The starting design is a nanobody of 118 residues, modelled against a largely helical patch of an XRE-family helix-turn-helix transcriptional regulator from Bacillaceae. Every structure and every effect on binding described here is computed rather than measured.

Target sequence: MSRDKQIGENFAALMRHYRAKSGLTLAELSEMTDISISYLSRIEKAERLCISVQVMTEIVKALNIPNDQVLEVLGLKDGETYERCEENK

Starting nanobody: QVQLQESGGGLVQPGGSLRLSCAASGSTSRIYLMGWYRQVPGKERELVATINTNGYPKFADSARGRFTISRGNAKNTVYLQMNNLKPEDTAVYYCWSTDIYRDGEKTWGQGTQVTVSS

Backbone model:
Amino acid sequence: MSRDKQIGENFAALMRHYRAKSGLTLAELSEMTDISISYLSRIEKAERLCISVQVMTEIVKALNIPNDQVLEVLGLKDGETYERCEENK
Amino acid sequence: QVQLQESGGGLVQPGGSLRLSCAASGSTSRIYLMGWYRQVPGKERELVATINTNGYPKFADSARGRFTISRGNAKNTVYLQMNNLKPEDTAVYYCWSTDIYRDGEKTWGQGTQVTVSS
Repeated sequence: MSRDKQIGENFAALMRHYRAKSGLTLAELSEMTDISISYLSRIEKAERLCISVQVMTEIVKALNIPNDQVLEVLGLKDGETYERCEENK
Repeated sequence: QVQLQESGGGLVQPGGSLRLSCAASGSTSRIYLMGWYRQVPGKERELVATINTNGYPKFADSARGRFTISRGNAKNTVYLQMNNLKPEDTAVYYCWSTDIYRDGEKTWGQGTQVTVSS
């Protein structure tokens, strides 16, 4: 499994977990982040695996995701680096 | 348990300002996310703003550019500063919070009335 697919799948799981914890709907999250409902849904379903840092940051801030969990998903705590995305942004 | 107490509502003319306060008490270390909803009678509650534990605010479209939200961490108090108020901002404003251990479960304050009319 490619690192891009692994990061995208792990972020989707993180997003699902913390959106549930936040009590926010996709519509509410969409309004707060200025990201479309359909794009957020694709991220959360792991159907959009190439996610920009800016999009991730807005979601993390809105859902109150702990910083260390984001770093773990990106592989930054283990000395790993983020690799290029496979899809057009 | 967490208890939330709102204050600061009232009657104001269009273009005016109000600052709402929400004081949290009880098991406040369990609070995950805080913010404000509002409700016009006969309509569903709508999100106005949230603030995360690092102090980053987020706003619904209706509030963006006119409202600010801040947290007084030592006091477990959240403030909603509402500027350039319009008649459509008339609603009951509810402070809310979620719990670290109970996913999606919201605690609500009693509400504070904001009325914008000439």

Residues are numbered sequentially along each chain, without an antibody scheme. In CDR1, Y32 lies among the target's Y18, K21, S22 and N64, while L33 meets the target's S22 and L24. CDR2 reaches the target's K61, A62 and N64, and CDR3 runs along its A20, K21, G23 and L24. The framework joins in, with Y37, L47, A60, D61 and R64 facing the target helix that carries E28, E31 and M32. This design is the first running best.

Does L33F turn this nanobody into a better or a worse binder? A far worse one, by prediction. Leucine rests against the target's S22 and L24, whereas the mutant cannot be placed reliably on the target. The rigid ring may fit poorly, but there are no dependable new contacts to confirm this. The starting design stays.

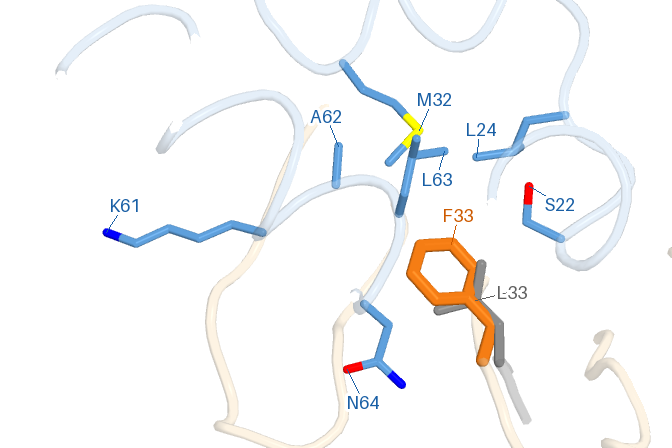
L33F beside the target's S22, L24 and L63, with the old side chain gray, the new one orange and target residues blue. In every panel, a dashed line is a polar contact in that particular model; a bond that most other predictions lack is treated as absent in the text.

Judge the mutant carrying N52R, N54Q, K58F and G104W: does binding drop? Yes, predicted binding drops steeply. In the running best, N52 hydrogen-bonds to the backbone of target K61, K58 forms a salt bridge with target E58, G104 pairs backbone to backbone with target A20, and N54 only grazes target N67. All the replacements add bulk, and the mutant finds no convincing position. No single edit can be blamed, and none is kept.

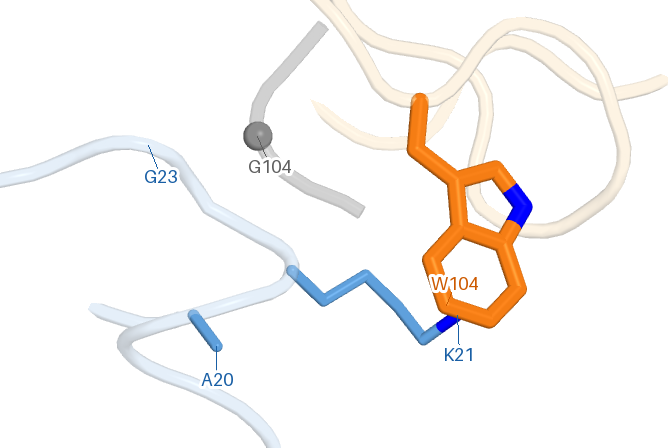
G104W near the target's A20, K21 and G23, with the mutant laid onto the earlier design's pose.

Do T28I, T53S, K58N and I100Y together weaken the interaction? No, the modelled interaction tightens. Y100 keeps the backbone hydrogen bond to target K21 and now also leans against that residue, plausibly because a flat ring suits lysine's long hydrocarbon stem. N58 gives up the salt bridge to target E58 but stays against the target's M32 and A62. S53 retains the hydrogen bonds to target N64 with less packing, and position 28 has no lasting contact before or after. The credit belongs to the set, which is carried forward as the running best.

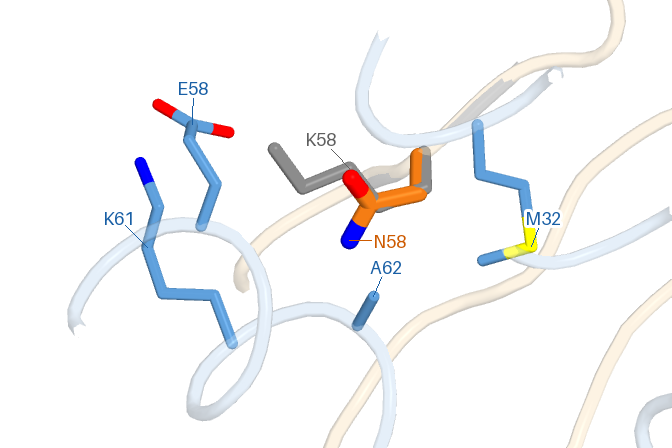
K58N among the target's M32, E58, K61 and A62.

Is the nanobody a better or a worse binder with L33Q? It is predicted to be far worse. In the running best, L33 sits against target L24, a pairing of two hydrophobic side chains. With glutamine, no trustworthy arrangement of the complex emerges, so a poor match for the polar amide is only an inference. Leucine stays.

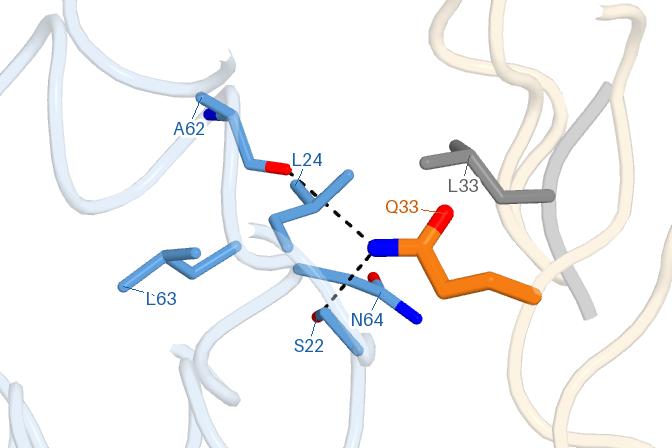
L33Q with the target's S22, L24 and A62.

Consider the T98S mutant: does binding to the target drop? No, computed binding climbs. Threonine only brushes the target's K21 and S22, while serine settles against target S22. Removing a methyl group while keeping the hydroxyl may let this part of CDR3 sit more snugly. The edit comes alone, so it earns the credit and joins the running best.

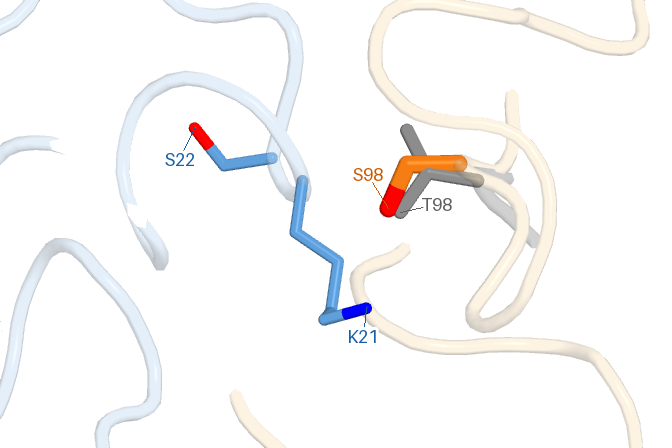
T98S next to the target's K21 and S22.

Does combining L33M, N58L, S98T and Y100I weaken the interaction? Yes, it weakens the predicted interaction. M33 meets target S22 instead of target L24, I100 loses the ring's packing against target K21, and L58 keeps the same neighbours as asparagine. T98 gains a hydrogen bond to the backbone of target K21, and N54 gains one to target N64, but the backbones of Y32 and S53 lose theirs to that asparagine. Undoing the helpful serine probably contributes, though the effects cannot be separated. The running best stands.

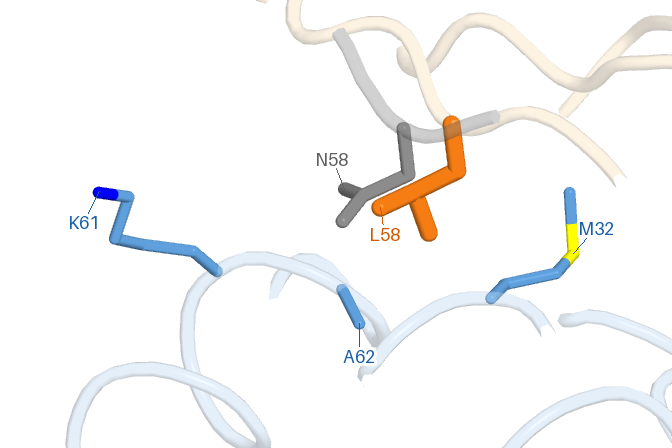
N58L facing the target's M32, K61 and A62.

Would you expect L33Q with S53T to give a better or a worse binder? A worse binder, in the prediction. Q33 leaves target L24, lies against target S22, and hydrogen-bonds to it and to the backbone of target A62. T53 loses serine's hydrogen bonds to target N64. Although N52 and S98 find new hydrogen bonds, the binder loses the Y32 backbone bond to target N64, the N52 bond to target K61 and the T50 contact with target M32. The new polar contacts apparently fail to repay those displaced, and neither edit is kept.

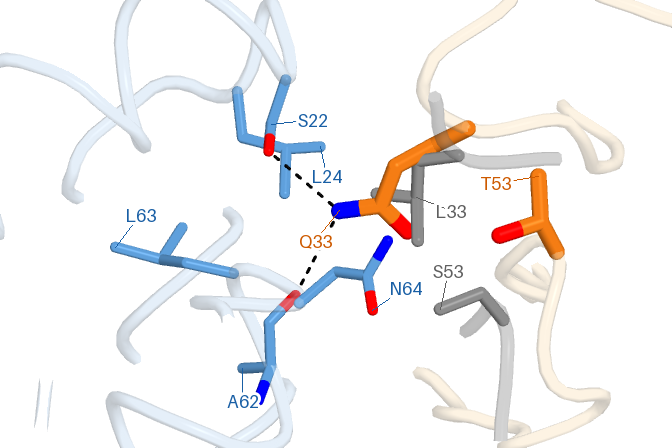
L33Q and S53T with the target's S22, L24, A62 and N64.

Judge L33Q alone, now that the running best carries S98: does binding drop? Yes, modelled binding drops sharply. Glutamine again trades the contact with target L24 for hydrogen bonds to the target's S22 and A62. The same Y32, T50 and N52 contacts disappear, so this rearrangement does not require S53T. The contacts do not explain why the pair fares less badly than L33Q alone. The running best is unchanged.

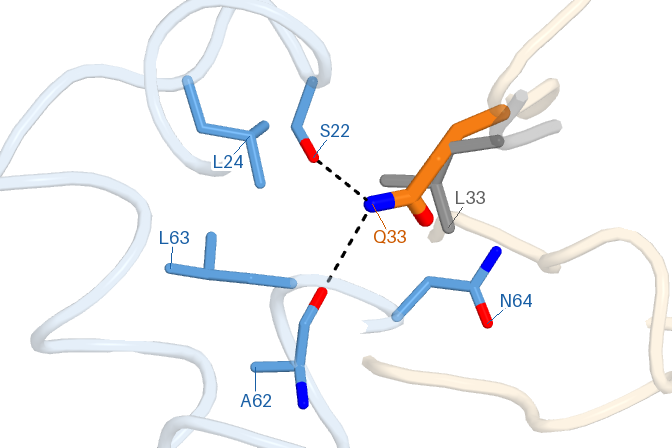
L33Q amid the target's S22, L24, A62, L63 and N64.

Does L33F weaken the interaction in this same background? Yes, the computed interaction weakens. This time the ring can be placed, against the target's S22, L63 and N64 instead of its L24. S98 gains a hydrogen bond to the backbone of target K21, but Y32, T50 and N52 lose the same contacts as with glutamine. Since polar and aromatic replacements cause similar disruption, leucine's shape probably matters as well as its hydrophobicity. L33 is retained.

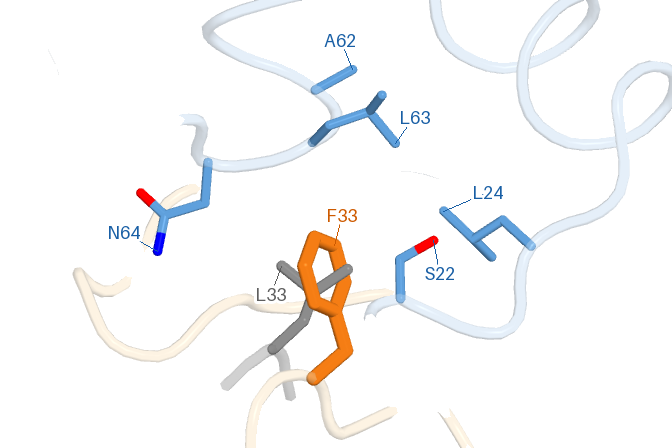
L33F alongside the target's S22, L24, L63 and N64.

Do N52L and S98T make a better or a worse binder? The prediction is a much worse binder. Leucine's side chain cannot make the hydrogen bond from N52 to the backbone of target K61, and threonine replaces the serine resting on target S22. The mutant has no reliable placement to inspect. Threonine has already proved less favorable at 98, so the cost of N52L itself is uncertain. Both edits are dropped.

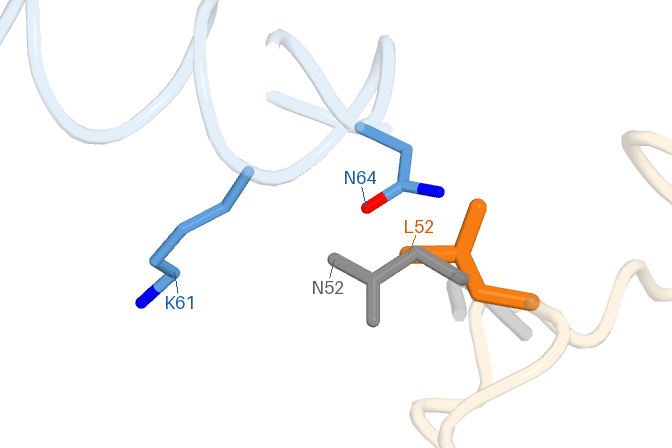
N52L near the target's K61 and N64.

Take the mutant with F59A and S98T: does binding drop? Yes, predicted binding falls a long way. Position 59 only skims the target's E31 and M32 with either side chain. T98 loosens the contact with target S22, and binder D61 stops resting against target E31. These small changes hardly explain so large a loss. F59 might support the nanobody's own structure, but its edit is never tested alone. The running best holds.

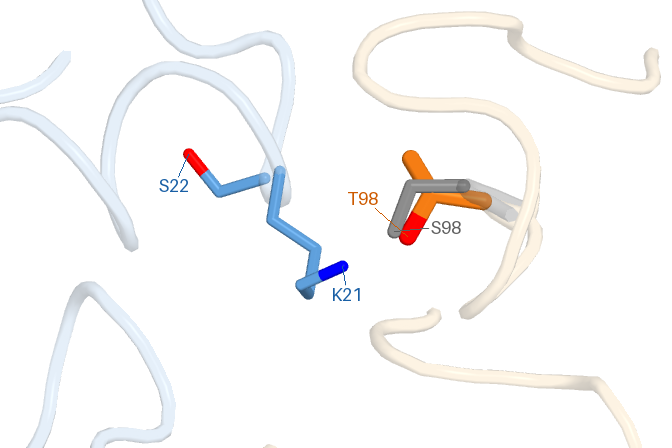
S98T beside the target's K21 and S22.

Do N58L and Y100I weaken the interaction between binder and target? Yes, the interaction is expected to weaken. Leucine touches the target's M32 and A62 as asparagine does. Isoleucine keeps the backbone hydrogen bond to target K21 but loses tyrosine's packing there. That suggests a ring is useful at 100, although a cost from L58 cannot be excluded. Neither edit goes forward.

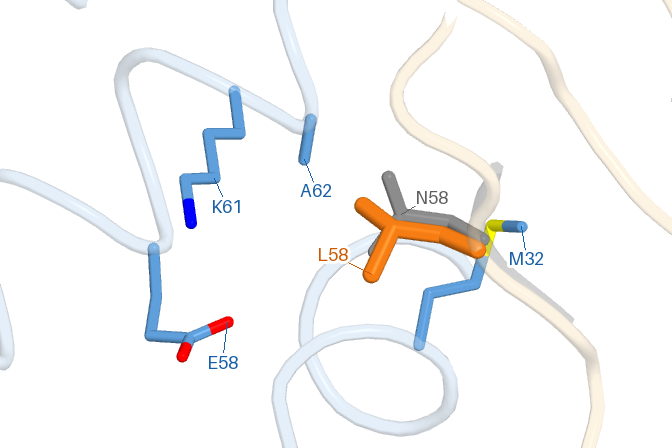
N58L with the target's M32, E58, K61 and A62.

Does Y32D turn the running best into a better or a worse binder? A far worse binder, as modelled. Tyrosine spreads across the target's Y18, K21, S22 and N64 and hydrogen-bonds with its L63 and N64. Aspartate offers only a hydrogen bond to target N64. L33 shifts from target L24 to target N64, while D103 and K106 lose packing against the target's A20 and G23, respectively. A short, charged side chain probably leaves this space unfilled and is costly to bury. The edit is discarded.

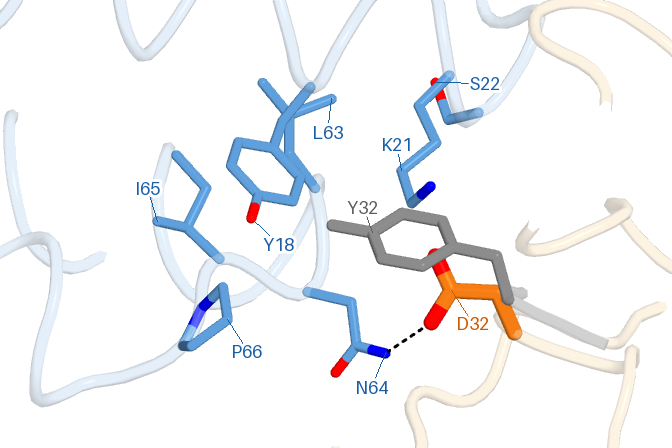
Y32D among the target's Y18, K21, S22, L63 and N64.

Judge the mutant with Y32F and Y100W: does binding drop? No, it is predicted to climb. F32 gives up tyrosine's hydrogen bonds to the target backbone, yet keeps the ring's neighbours, adds packing against target L63 and preserves its own backbone bond to target N64. W100 holds target K21 much as tyrosine does, and L33 gains contact with target N64. The hydroxyl at 32 thus seems dispensable, though either edit could supply the gain. Both enter the running best.

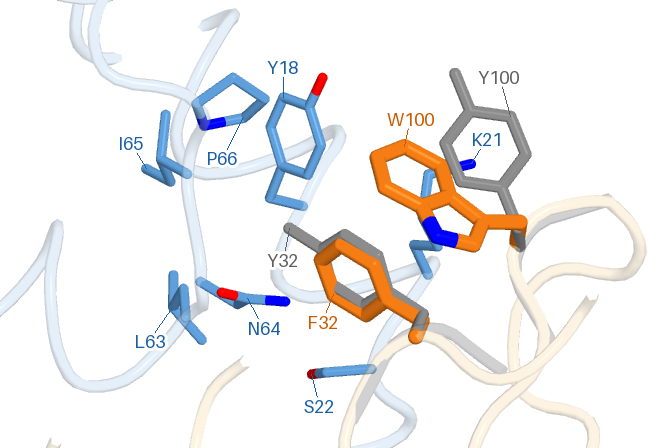
Y32F and Y100W with the target's Y18, K21, S22, L63 and N64.

Does W100L together with D103G weaken the interaction? Yes, the modelled interaction weakens greatly. In the running best, W100 and D103 both lie against target K21, and D103 also forms a salt bridge with it and touches target A20. The edits remove the ring and the negative charge at once, and the mutant cannot be positioned with confidence. A lost grip on the lysine is a plausible cause, but neither edit is isolated, and neither is kept.

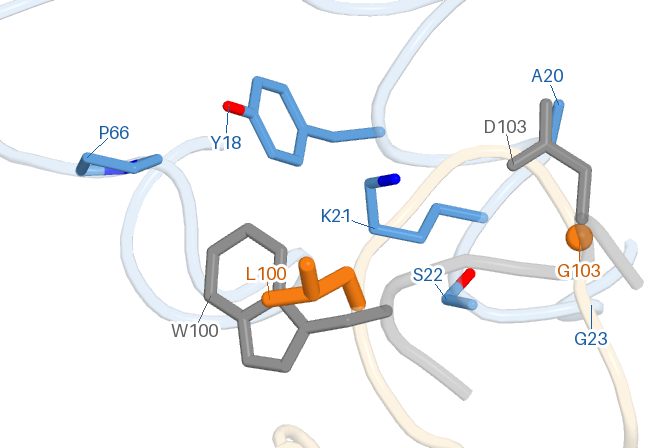
D103G and W100L near the target's A20, K21 and S22, with the mutant laid onto the earlier design's pose.

Is the G104R mutant a better or a worse binder? It is computed to be far worse. Arginine keeps glycine's backbone hydrogen bond with target A20 and even adds packing there, but it brings a positive charge close to target R19. L33 also loses contact with target N64, and binder D61 loses packing against target E31. Repulsion, added bulk or the loss of glycine's flexibility could each contribute. Glycine stays.

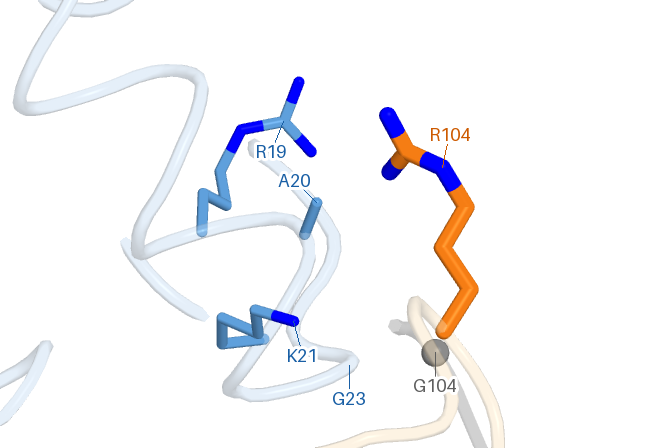
G104R next to the target's R19, A20, K21 and G23.

The best design overall is the one reached with Y32F and Y100W. Relative to the start it carries T28I, Y32F, T53S, K58N, T98S and I100W. It is predicted to bind far better than the starting nanobody, and its interface is modelled with confidence.

Final nanobody: QVQLQESGGGLVQPGGSLRLSCAASGSISRIFLMGWYRQVPGKERELVATINSNGYPNFADSARGRFTISRGNAKNTVYLQMNNLKPEDTAVYYCWSSDWYRDGEKTWGQGTQVTVSS

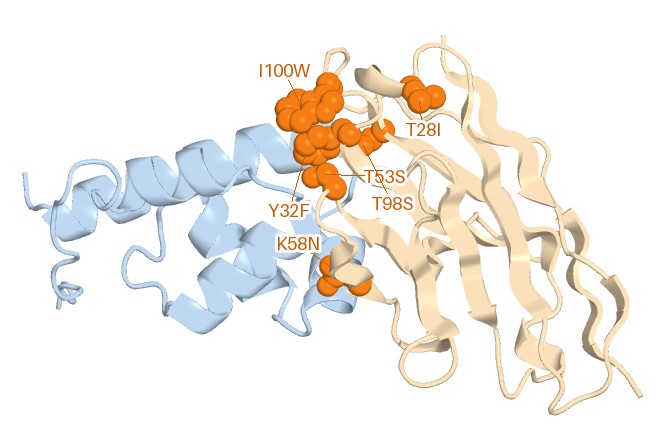
The whole final complex, with the target pale blue, the binder pale orange and the side chains that differ from the start as orange spheres.

Against this target, the predictions favor a binder that engages both the helix end around target K21 and the loop at target N64. They favor an aromatic ring at binder position 32 to span the two, and phenylalanine is sufficient. Around target K21 and S22, they favor a small serine at 98 and, on the evidence of combined edits, an aromatic residue at 100 with aspartate at 103. Position 33 does best as leucine, even though its modelled partner in the final design is target N64 rather than target L24.

In CDR2, the favored design uses the small polar N52 and S53 to hydrogen-bond with the target's K61 backbone and N64, and it manages with asparagine at 58 and no salt bridge there. It also keeps F59 and the framework contacts with the target's E28, E31 and M32. The predictions argue against aspartate at 32, glutamine or phenylalanine at 33, threonine at 98, and a bulky positive side chain in place of glycine at 104, beside target R19.